# Mutating a nanobody against a CUB domain of human CSMD3

A methionine, its flexible, hydrophobic side chain borne on a strand just after a proline, marks the site studied here. The target was a CUB domain of human CUB and sushi domain-containing protein 3 (CSMD3), and the binder was a 122-residue nanobody. All structures and binding effects described below were computed, not measured.

Target sequence: CLSNFTAPMGTVLSPDYPEGYGNNLNCIWTIISDPGSRIHLSFNDFDLESQFDFLAVKDGDSPESPILGTFTGAEVPSHLTSNSHILRLEFQADHSMSGRGFNITYNTF

Starting nanobody: QVQLVESGGGSVQPGGSLRLSCVVSGYTYEIKLTGWFRQVPGKGLEWVSGIWAETGRTYYADSVKGRFTISQDNAKNTVYLQMNSLKPEDTAMYYCAAFLVDRLTGEPYLYWGKGTQVTVSS

Folding the sequences together gives this model.
Amino acid sequence: CLSNFTAPMGTVLSPDYPEGYGNNLNCIWTIISDPGSRIHLSFNDFDLESQFDFLAVKDGDSPESPILGTFTGAEVPSHLTSNSHILRLEFQADHSMSGRGFNITYNTF
Amino acid sequence: QVQLVESGGGSVQPGGSLRLSCVVSGYTYEIKLTGWFRQVPGKGLEWVSGIWAETGRTYYADSVKGRFTISQDNAKNTVYLQMNSLKPEDTAMYYCAAFLVDRLTGEPYLYWGKGTQVTVSS
Repeated sequence: CLSNFTAPMGTVLSPDYPEGYGNNLNCIWTIISDPGSRIHLSFNDFDLESQFDFLAVKDGDSPESPILGTFTGAEVPSHLTSNSHILRLEFQADHSMSGRGFNITYNTF
Repeated sequence: QVQLVESGGGSVQPGGSLRLSCVVSGYTYEIKLTGWFRQVPGKGLEWVSGIWAETGRTYYADSVKGRFTISQDNAKNTVYLQMNSLKPEDTAMYYCAAFLVDRLTGEPYLYWGKGTQVTVSS
């Protein structure tokens, strides 16, 4: 799955949340705000298969952008703030067991 | 401390109207952005609308554009959502959320209300 978000607030949900995401997923979400703005992420729920499925949060619009965090397991991550006006979320799932997924709220500021 | 209290939910027939309110209290913060989200049981949250406190600029999800109007009264720390031409698919628990910055520390926070139910059925 691939999506761009340009609204000042929104929700990023893993596929089939909360019933559970599938296997063989490579999802990219890009949150784009006005230049000079920053982006805040709040994790409402997080449940990934530990050590197999990962969510990476990057500060910018490139796979090579600085990583703000890489998350797995069922512990809900602390909120994050970008330094740039673009935030890239990369979700990879390629194992047979899956979790509930995640529910993330973002807003610009 | 910080509380968001939604009100104005209820039951209406298709085509009807409701007005939701969200009052933010108990804070020493600057409100930056307030928005409405909704959730059907067993589904994820859906963003509905947002309003920028400083400029009053408004934003809407495509699914509600033209039917819903967000507004604010900064003197009362209240944000409104006027919902017209309601459809059965608008049935959900509606939550307000406010993005605040602590005036003393500069720390950003996102706060949620407890929700108010909107039911649209014939």

Numbering runs sequentially along each chain and follows no antibody scheme. At the outset, the nanobody lay across two patches of the target, one comprising A7, P8, M9 and G10, the other H40, T105, N107 and F109. Each trial mutated the working design, the best nanobody so far, and was compared with it.

## L33H/F99Y

In the starting nanobody, L33 of CDR1 rested on target P8 and M9, and F99 of CDR3 on target H40, N107 and F109. The predicted effect of L33H/F99Y was strongly unfavorable for binding. No reliable complex emerged. Both mutations put polar groups into hydrophobic contacts, which may have been costly, but their shares could not be separated.

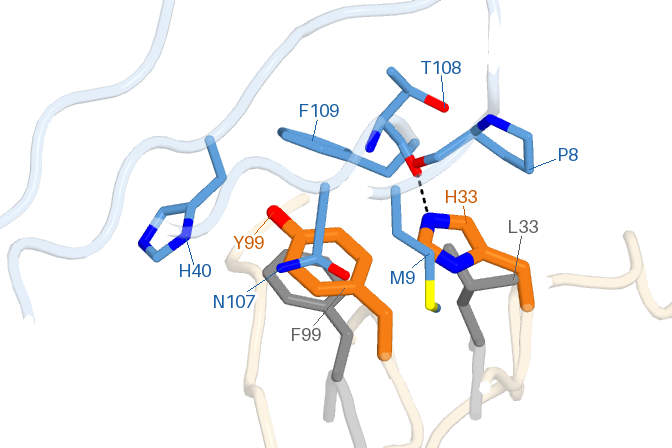
L33H/F99Y near target P8, M9, H40, N107 and F109, with old side chains in gray, new ones in orange and target residues in blue. Throughout, dashed lines are the polar contacts of just the one model drawn; the text goes by what most predictions agree on, which may be fewer bonds.

## Y59F/F99T

Y59F removed the hydroxyl from a CDR2 ring lying on target P8, while F99T replaced the ring against H40, N107 and F109. This form was predicted to grip the target about as tightly and was not retained. F59 still covered P8, T99 hydrogen-bonded to N107, and nanobody P108 settled against target F109. The new contacts perhaps offset the missing phenylalanine.

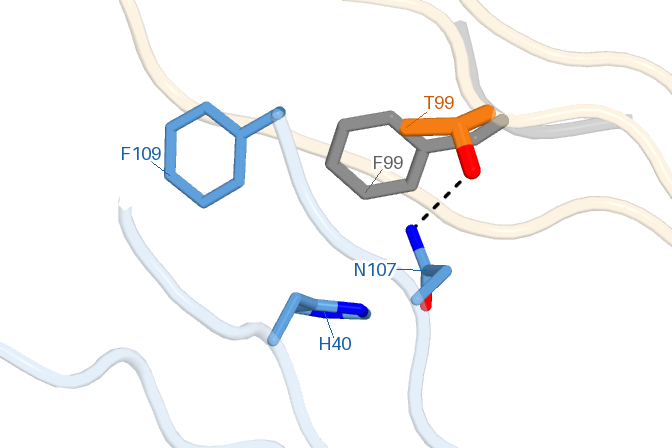
F99T beside target H40, N107 and F109.

## F99K/L110I

F99K again replaced that ring, and L110I altered a CDR3 leucine that leaned on target T105. The computed verdict on binding was sharply unfavorable. The nanobody found no dependable orientation. Burying a lysine beside H40 and F109 was a plausible cause, although the branched isoleucine could also have contributed.

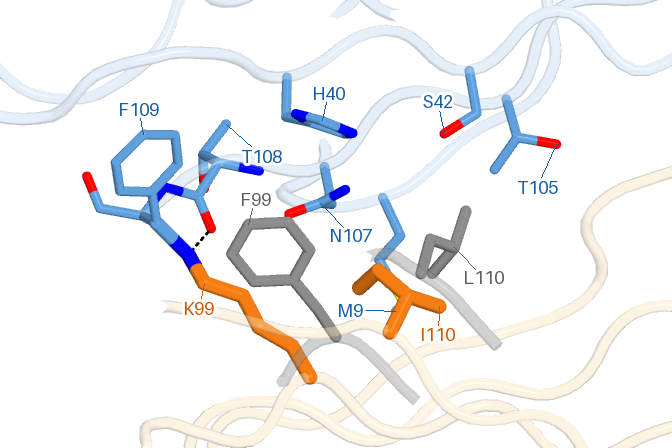
F99K/L110I near target H40, T105, N107 and F109.

## L33G/T34A

L33G/T34A trimmed two CDR1 residues, the leucine on target P8 and M9 and a threonine that only grazed M9. With both introduced, the nanobody became a much weaker binder in the prediction. Its placement was uncertain, perhaps because glycine left nothing to cover the proline and methionine and made the loop more flexible.

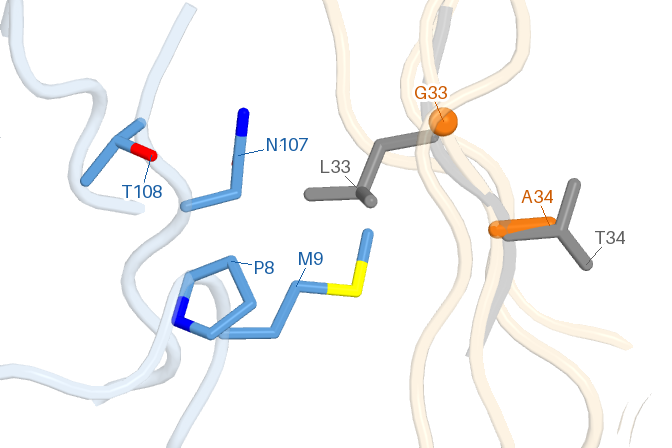
L33G/T34A near target P8 and M9.

## F99A/L110P

F99A/L110P changed the CDR3 residues meeting target H40, N107 and F109 on one side and T105 on the other. Computed binding was essentially unaltered, and the starting sequence remained the working design. A99 merely brushed N107 and F109, but P110 reached H40 and nanobody P108 reached F109. The loop apparently could compensate for losing its ring.

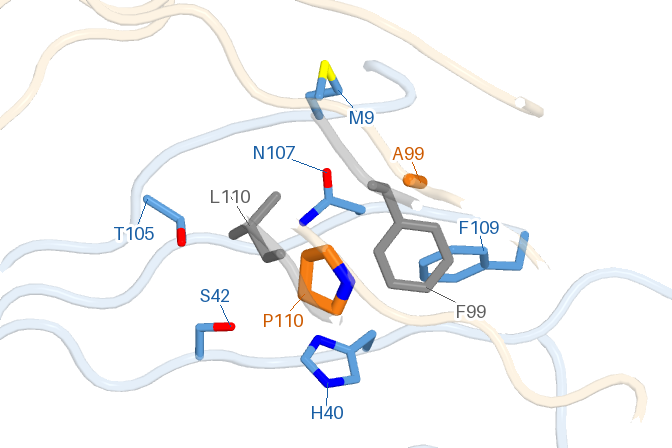
F99A/L110P beside target H40, T105, N107 and F109.

## Y59R/L110K

Y59R/L110K placed positive charges where the nanobody had touched target P8 and T105. The predicted effect on binding was heavily unfavorable. No well-defined complex was obtained. Neither target residue offers a countercharge, so stripping water from either new side chain may have gone unrewarded.

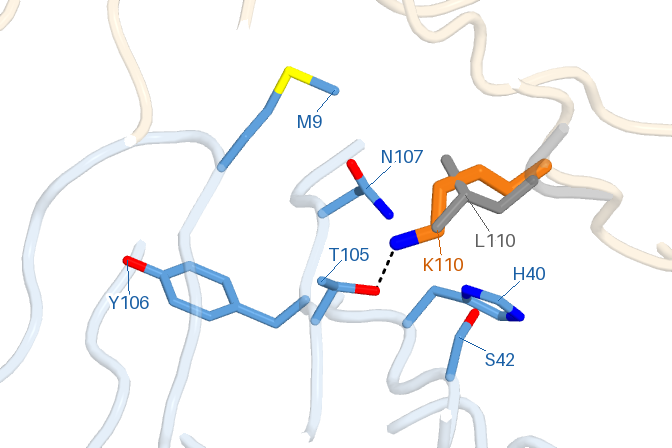
L110K near target H40, S42, T105 and N107.

## T34M/W52R

T34M lengthened the threonine at the edge of target M9, and W52R replaced a CDR2 tryptophan lying on target F109. This form was predicted to grip far more tightly and became the working design. R52 hydrogen-bonded to the backbone and side chain of target T108, nanobody V101 and P108 closed on F109, and M34 stayed peripheral. Arginine's reach and hydrogen-bond donors probably suited this strand end, though a contribution from M34 could not be excluded.

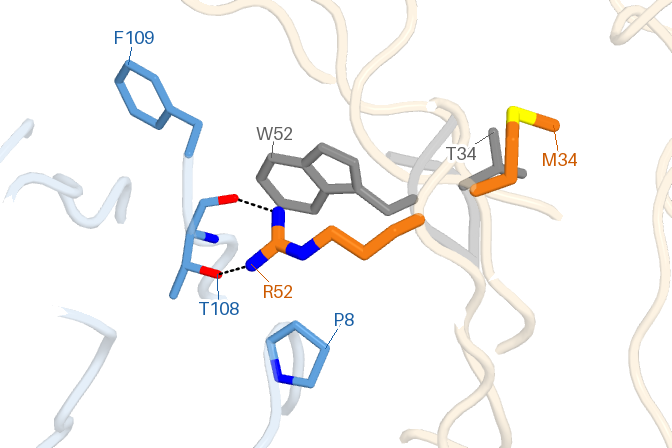
T34M/W52R near target P8, T108 and F109.

## R52K/F99S

R52K exchanged the arginine bonded to target T108, and F99S removed the ring on H40, N107 and F109. The predicted verdict on binding was unfavorable. K52 formed a salt bridge with target D34 instead, while S99 hydrogen-bonded to N107 and the T108 backbone. Nanobody K32 gained contact with F109, and L110 took over from L33 at N107. Since small residues had been tolerated at 99, losing the arginine was the likelier cause.

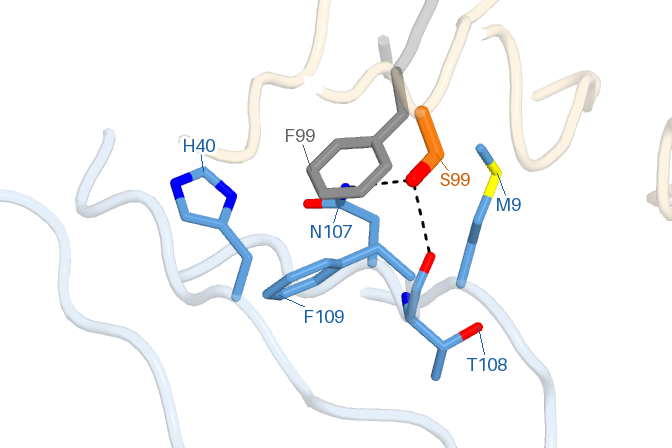
F99S beside target H40, N107, T108 and F109.

## L33F/F99I

L33F/F99I changed the leucine, now touching target P8, M9 and N107, together with the ring on H40, N107 and F109. Once these were introduced, the modelled nanobody became a far weaker binder. I99 kept the same partners, but F33 missed N107. Nanobody R52 lost its bond to the T108 backbone and paired with target D34, and framework W47 exchanged target G10 for P8. The bulkier residue at 33 may have shifted the interface.

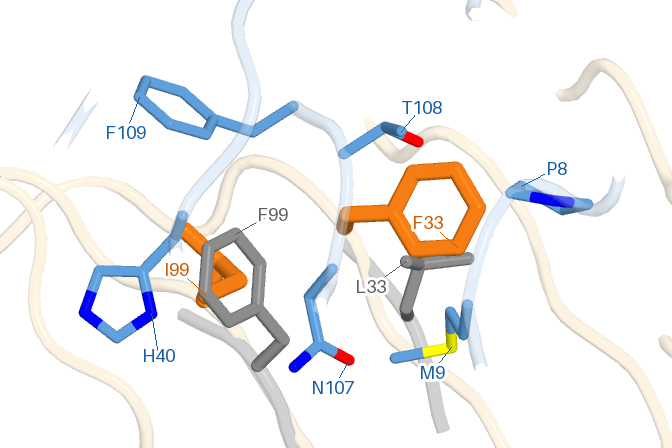
L33F/F99I beside target P8, M9, H40, N107 and F109.

## G35S/R52L

G35S added a side chain to a CDR1 glycine skirting target M9, and R52L replaced the partner of target T108. The computation gave weaker binding. S35 remained marginal, and L52, whose side chain cannot hydrogen-bond, lay against P8. In the framework, L45 and W47 gained backbone bonds to target N103 and T11, but F37 left M9 and G10, and W112 left T105. The gains apparently did not repay these losses.

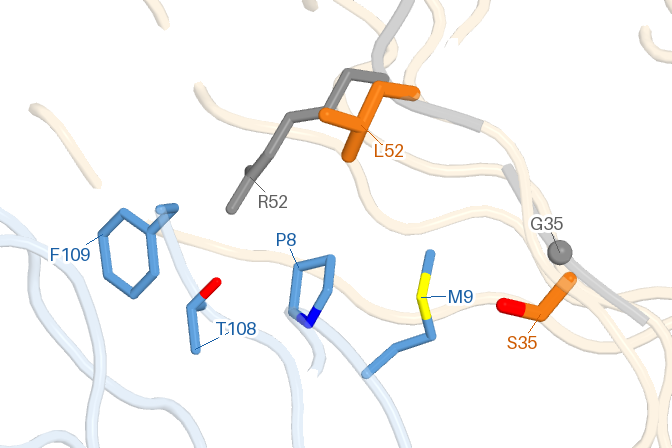
G35S/R52L near target P8, M9 and T108.

## G35H/Y59M

G35H/Y59M altered the same glycine beside target M9 and the tyrosine on P8. The predicted effect on binding was markedly unfavorable. H35 pressed on M9 and hydrogen-bonded to N107, and M59 spread over A7, P8 and M9. However, nanobody L33 lost P8 and F37 lost M9 and G10, suggesting that the new side chains displaced established packing.

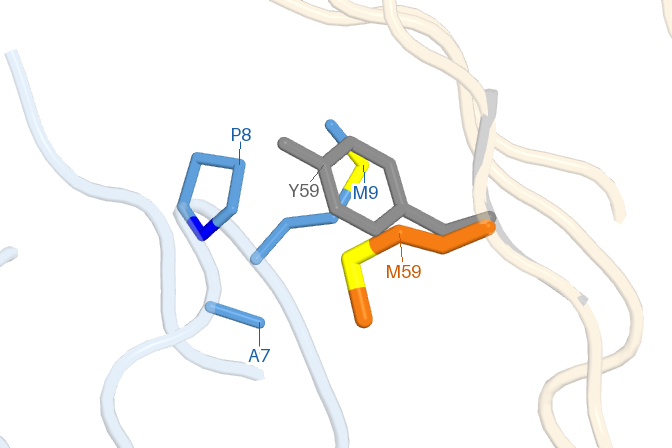
Y59M beside target A7, P8 and M9, with the old binder laid onto the new pose.

## L33A/G106F

L33A shortened the leucine on target P8, M9 and N107, while G106F enlarged a CDR3 glycine at the fringe of target F109. This form was expected to grip far less tightly. A33 kept only a glancing contact with M9, and F106 just skimmed R38 and F109. A well-seated side chain had seemingly been traded for one with little to rest on.

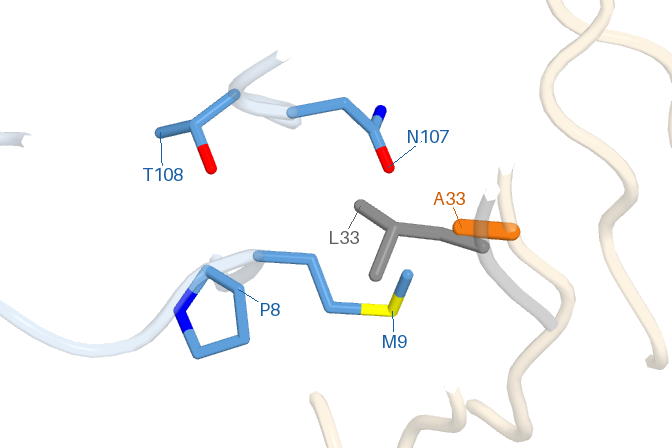
L33A near target P8, M9 and N107.

## R52H/Y59I

R52H/Y59I replaced the CDR2 residues engaging target T108 and P8. For this pair, the computed verdict on binding was strongly unfavorable. I59 still met P8, but H52 made no lasting contact, and nanobody V101 and P108 came away from F109. Histidine was probably too short to secure this end of the interface.

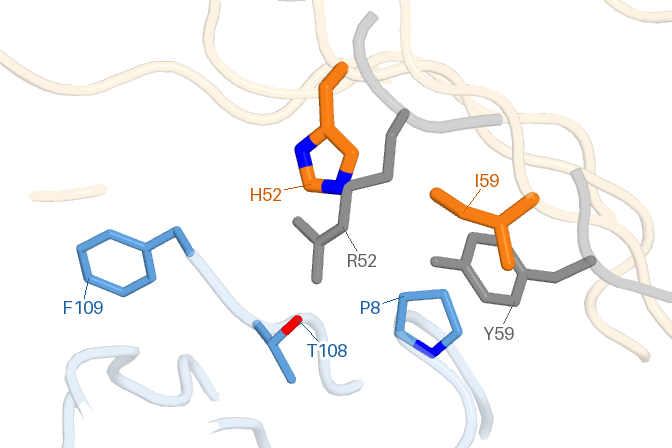
R52H/Y59I near target P8, T108 and F109.

## L33F/M34N

L33F/M34N changed the leucine on target P8, M9 and N107 and the methionine bordering M9. With these in place, the nanobody was predicted to be a much weaker binder. N34 stayed peripheral, F33 touched T108 instead of N107, and nanobody R52 lost its hydrogen bonds to T108. Both designs carrying F33 had thus disturbed the arginine, which pointed toward crowding by the ring.

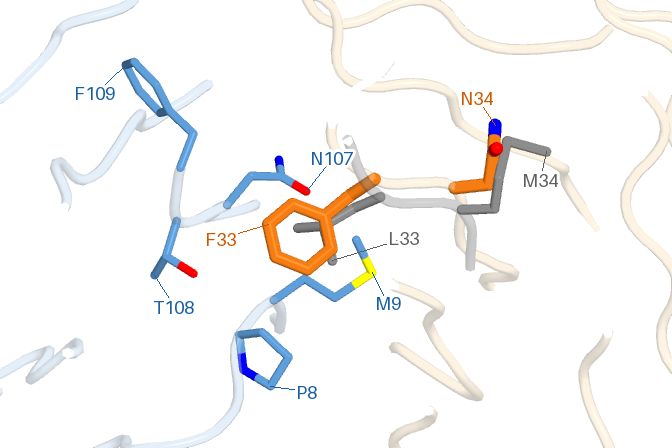
L33F/M34N beside target P8, M9, N107 and T108.

## G35A/V101P

G35A added a methyl group next to target M9, and V101P replaced a CDR3 valine resting on target F109. Computed binding was far weaker. A35 met M9, but P101 had no stable partner, nanobody L33 left P8, and F37 left G10. Every substitution at 35 had coincided with lost F37 contacts, suggesting little room there, although proline may also have distorted CDR3.

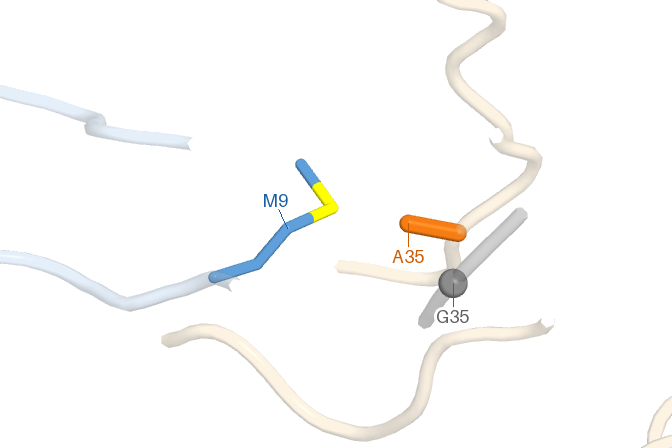
G35A beside target M9.

## I51V/A97M

I51V in CDR2 and A97M at the base of CDR3 changed residues with no persistent target contact. The predicted effect was favorable for binding, and both entered the working design. M97 reached target M9 and N107, whereas V51 only brushed M9. A flexible methionine plausibly filled unused space between the two target strands, though it was not tested alone.

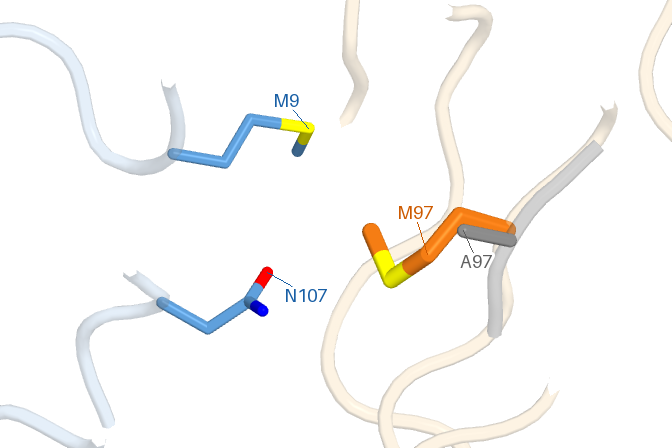
A97M beside target M9 and N107.

## L33Y/P108K

L33Y/P108K replaced the leucine on target P8, M9 and N107 and the CDR3 proline now lying on target H40 and F109. This form was predicted to hold the target far less tightly. It could not be placed reliably. Tyrosine may have crowded position 33, while lysine put a flexible, charged chain where a compact ring had fitted.

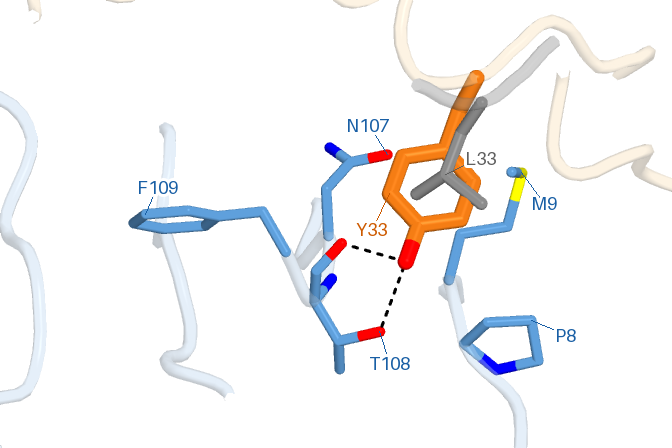
L33Y near target P8, M9, N107, T108 and F109.

## L33Y/P108W

L33Y/P108W changed the same leucine, over target P8, M9 and N107, and put a large aromatic in place of the proline on H40 and F109. The modelled verdict on binding was strongly unfavorable. Again no credible complex appeared. The shared tyrosine was a reasonable suspect, but both trials also removed the proline.

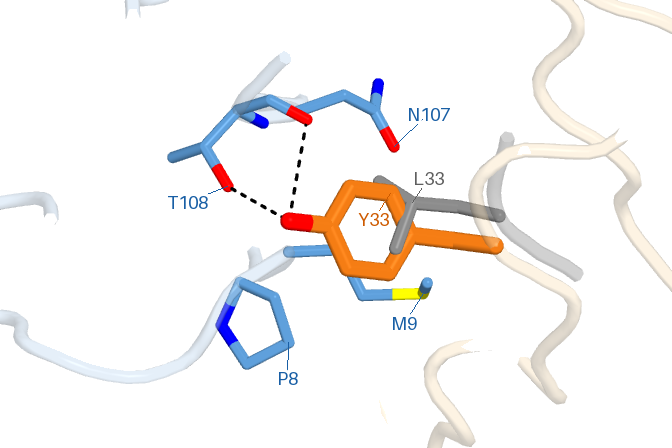
L33Y near target P8, M9, N107 and T108.

## K32V/G56D

K32V in CDR1 and G56D in CDR2 altered residues lacking any steady hold on the target. Once they were introduced, the nanobody became a tighter binder in the prediction, and both were kept. V32 grazed target T108 and F109, while D56 made no lasting contact. Nanobody W47 gained a backbone hydrogen bond to target T11, and R52 lost its bond to the T108 backbone but kept that to the side chain. These small changes did not clearly explain the gain.

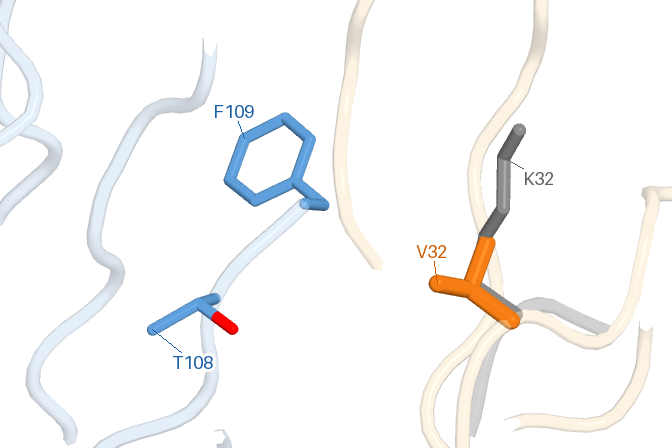
K32V near target T108 and F109.

## What the target wants from a binder

The best design combined T34M/W52R, I51V/A97M and K32V/G56D. It was predicted to bind far better than the starting nanobody, through a confidently modelled interface.

Final nanobody: QVQLVESGGGSVQPGGSLRLSCVVSGYTYEIVLMGWFRQVPGKGLEWVSGVRAETDRTYYADSVKGRFTISQDNAKNTVYLQMNSLKPEDTAMYYCMAFLVDRLTGEPYLYWGKGTQVTVSS

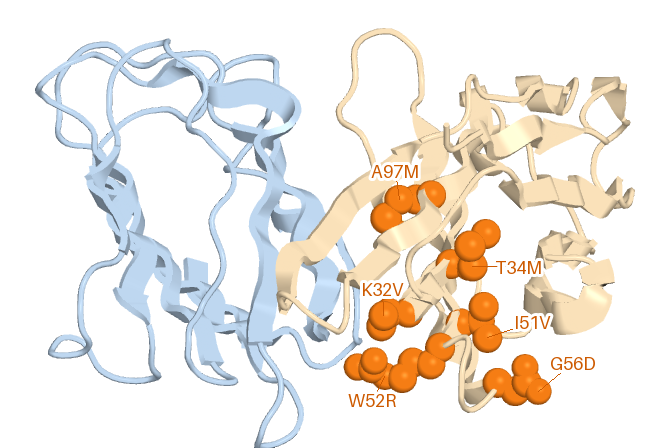
The final complex, with the target in pale blue, the nanobody in pale orange and side chains differing from the start as orange spheres.

The predictions favored close hydrophobic packing around target M9, supplied by nanobody L33, F37, W47 and M97, with an aromatic ring at 59 covering target P8. Further along, nanobody F99, V101 and P108 together covered target H40, N107 and F109, and W112 lay on T105. Arginine was preferred at 52, where it could hydrogen-bond to target T108. The framework added backbone bonds from L45 and W47 to target N103 and T11, and a salt bridge from K43 to target E19.

The predictions argued against replacing nanobody L33 with anything smaller or bulkier, adding a side chain at G35, exchanging R52, or putting positive charge at 59, 99, 108 or 110. Position 99 was more forgiving, accepting threonine or alanine in some combinations. Because mutations always came in pairs, these preferences remain inferences. Overall, the modelled site favored filling vacant space near M9 while leaving the existing packing undisturbed.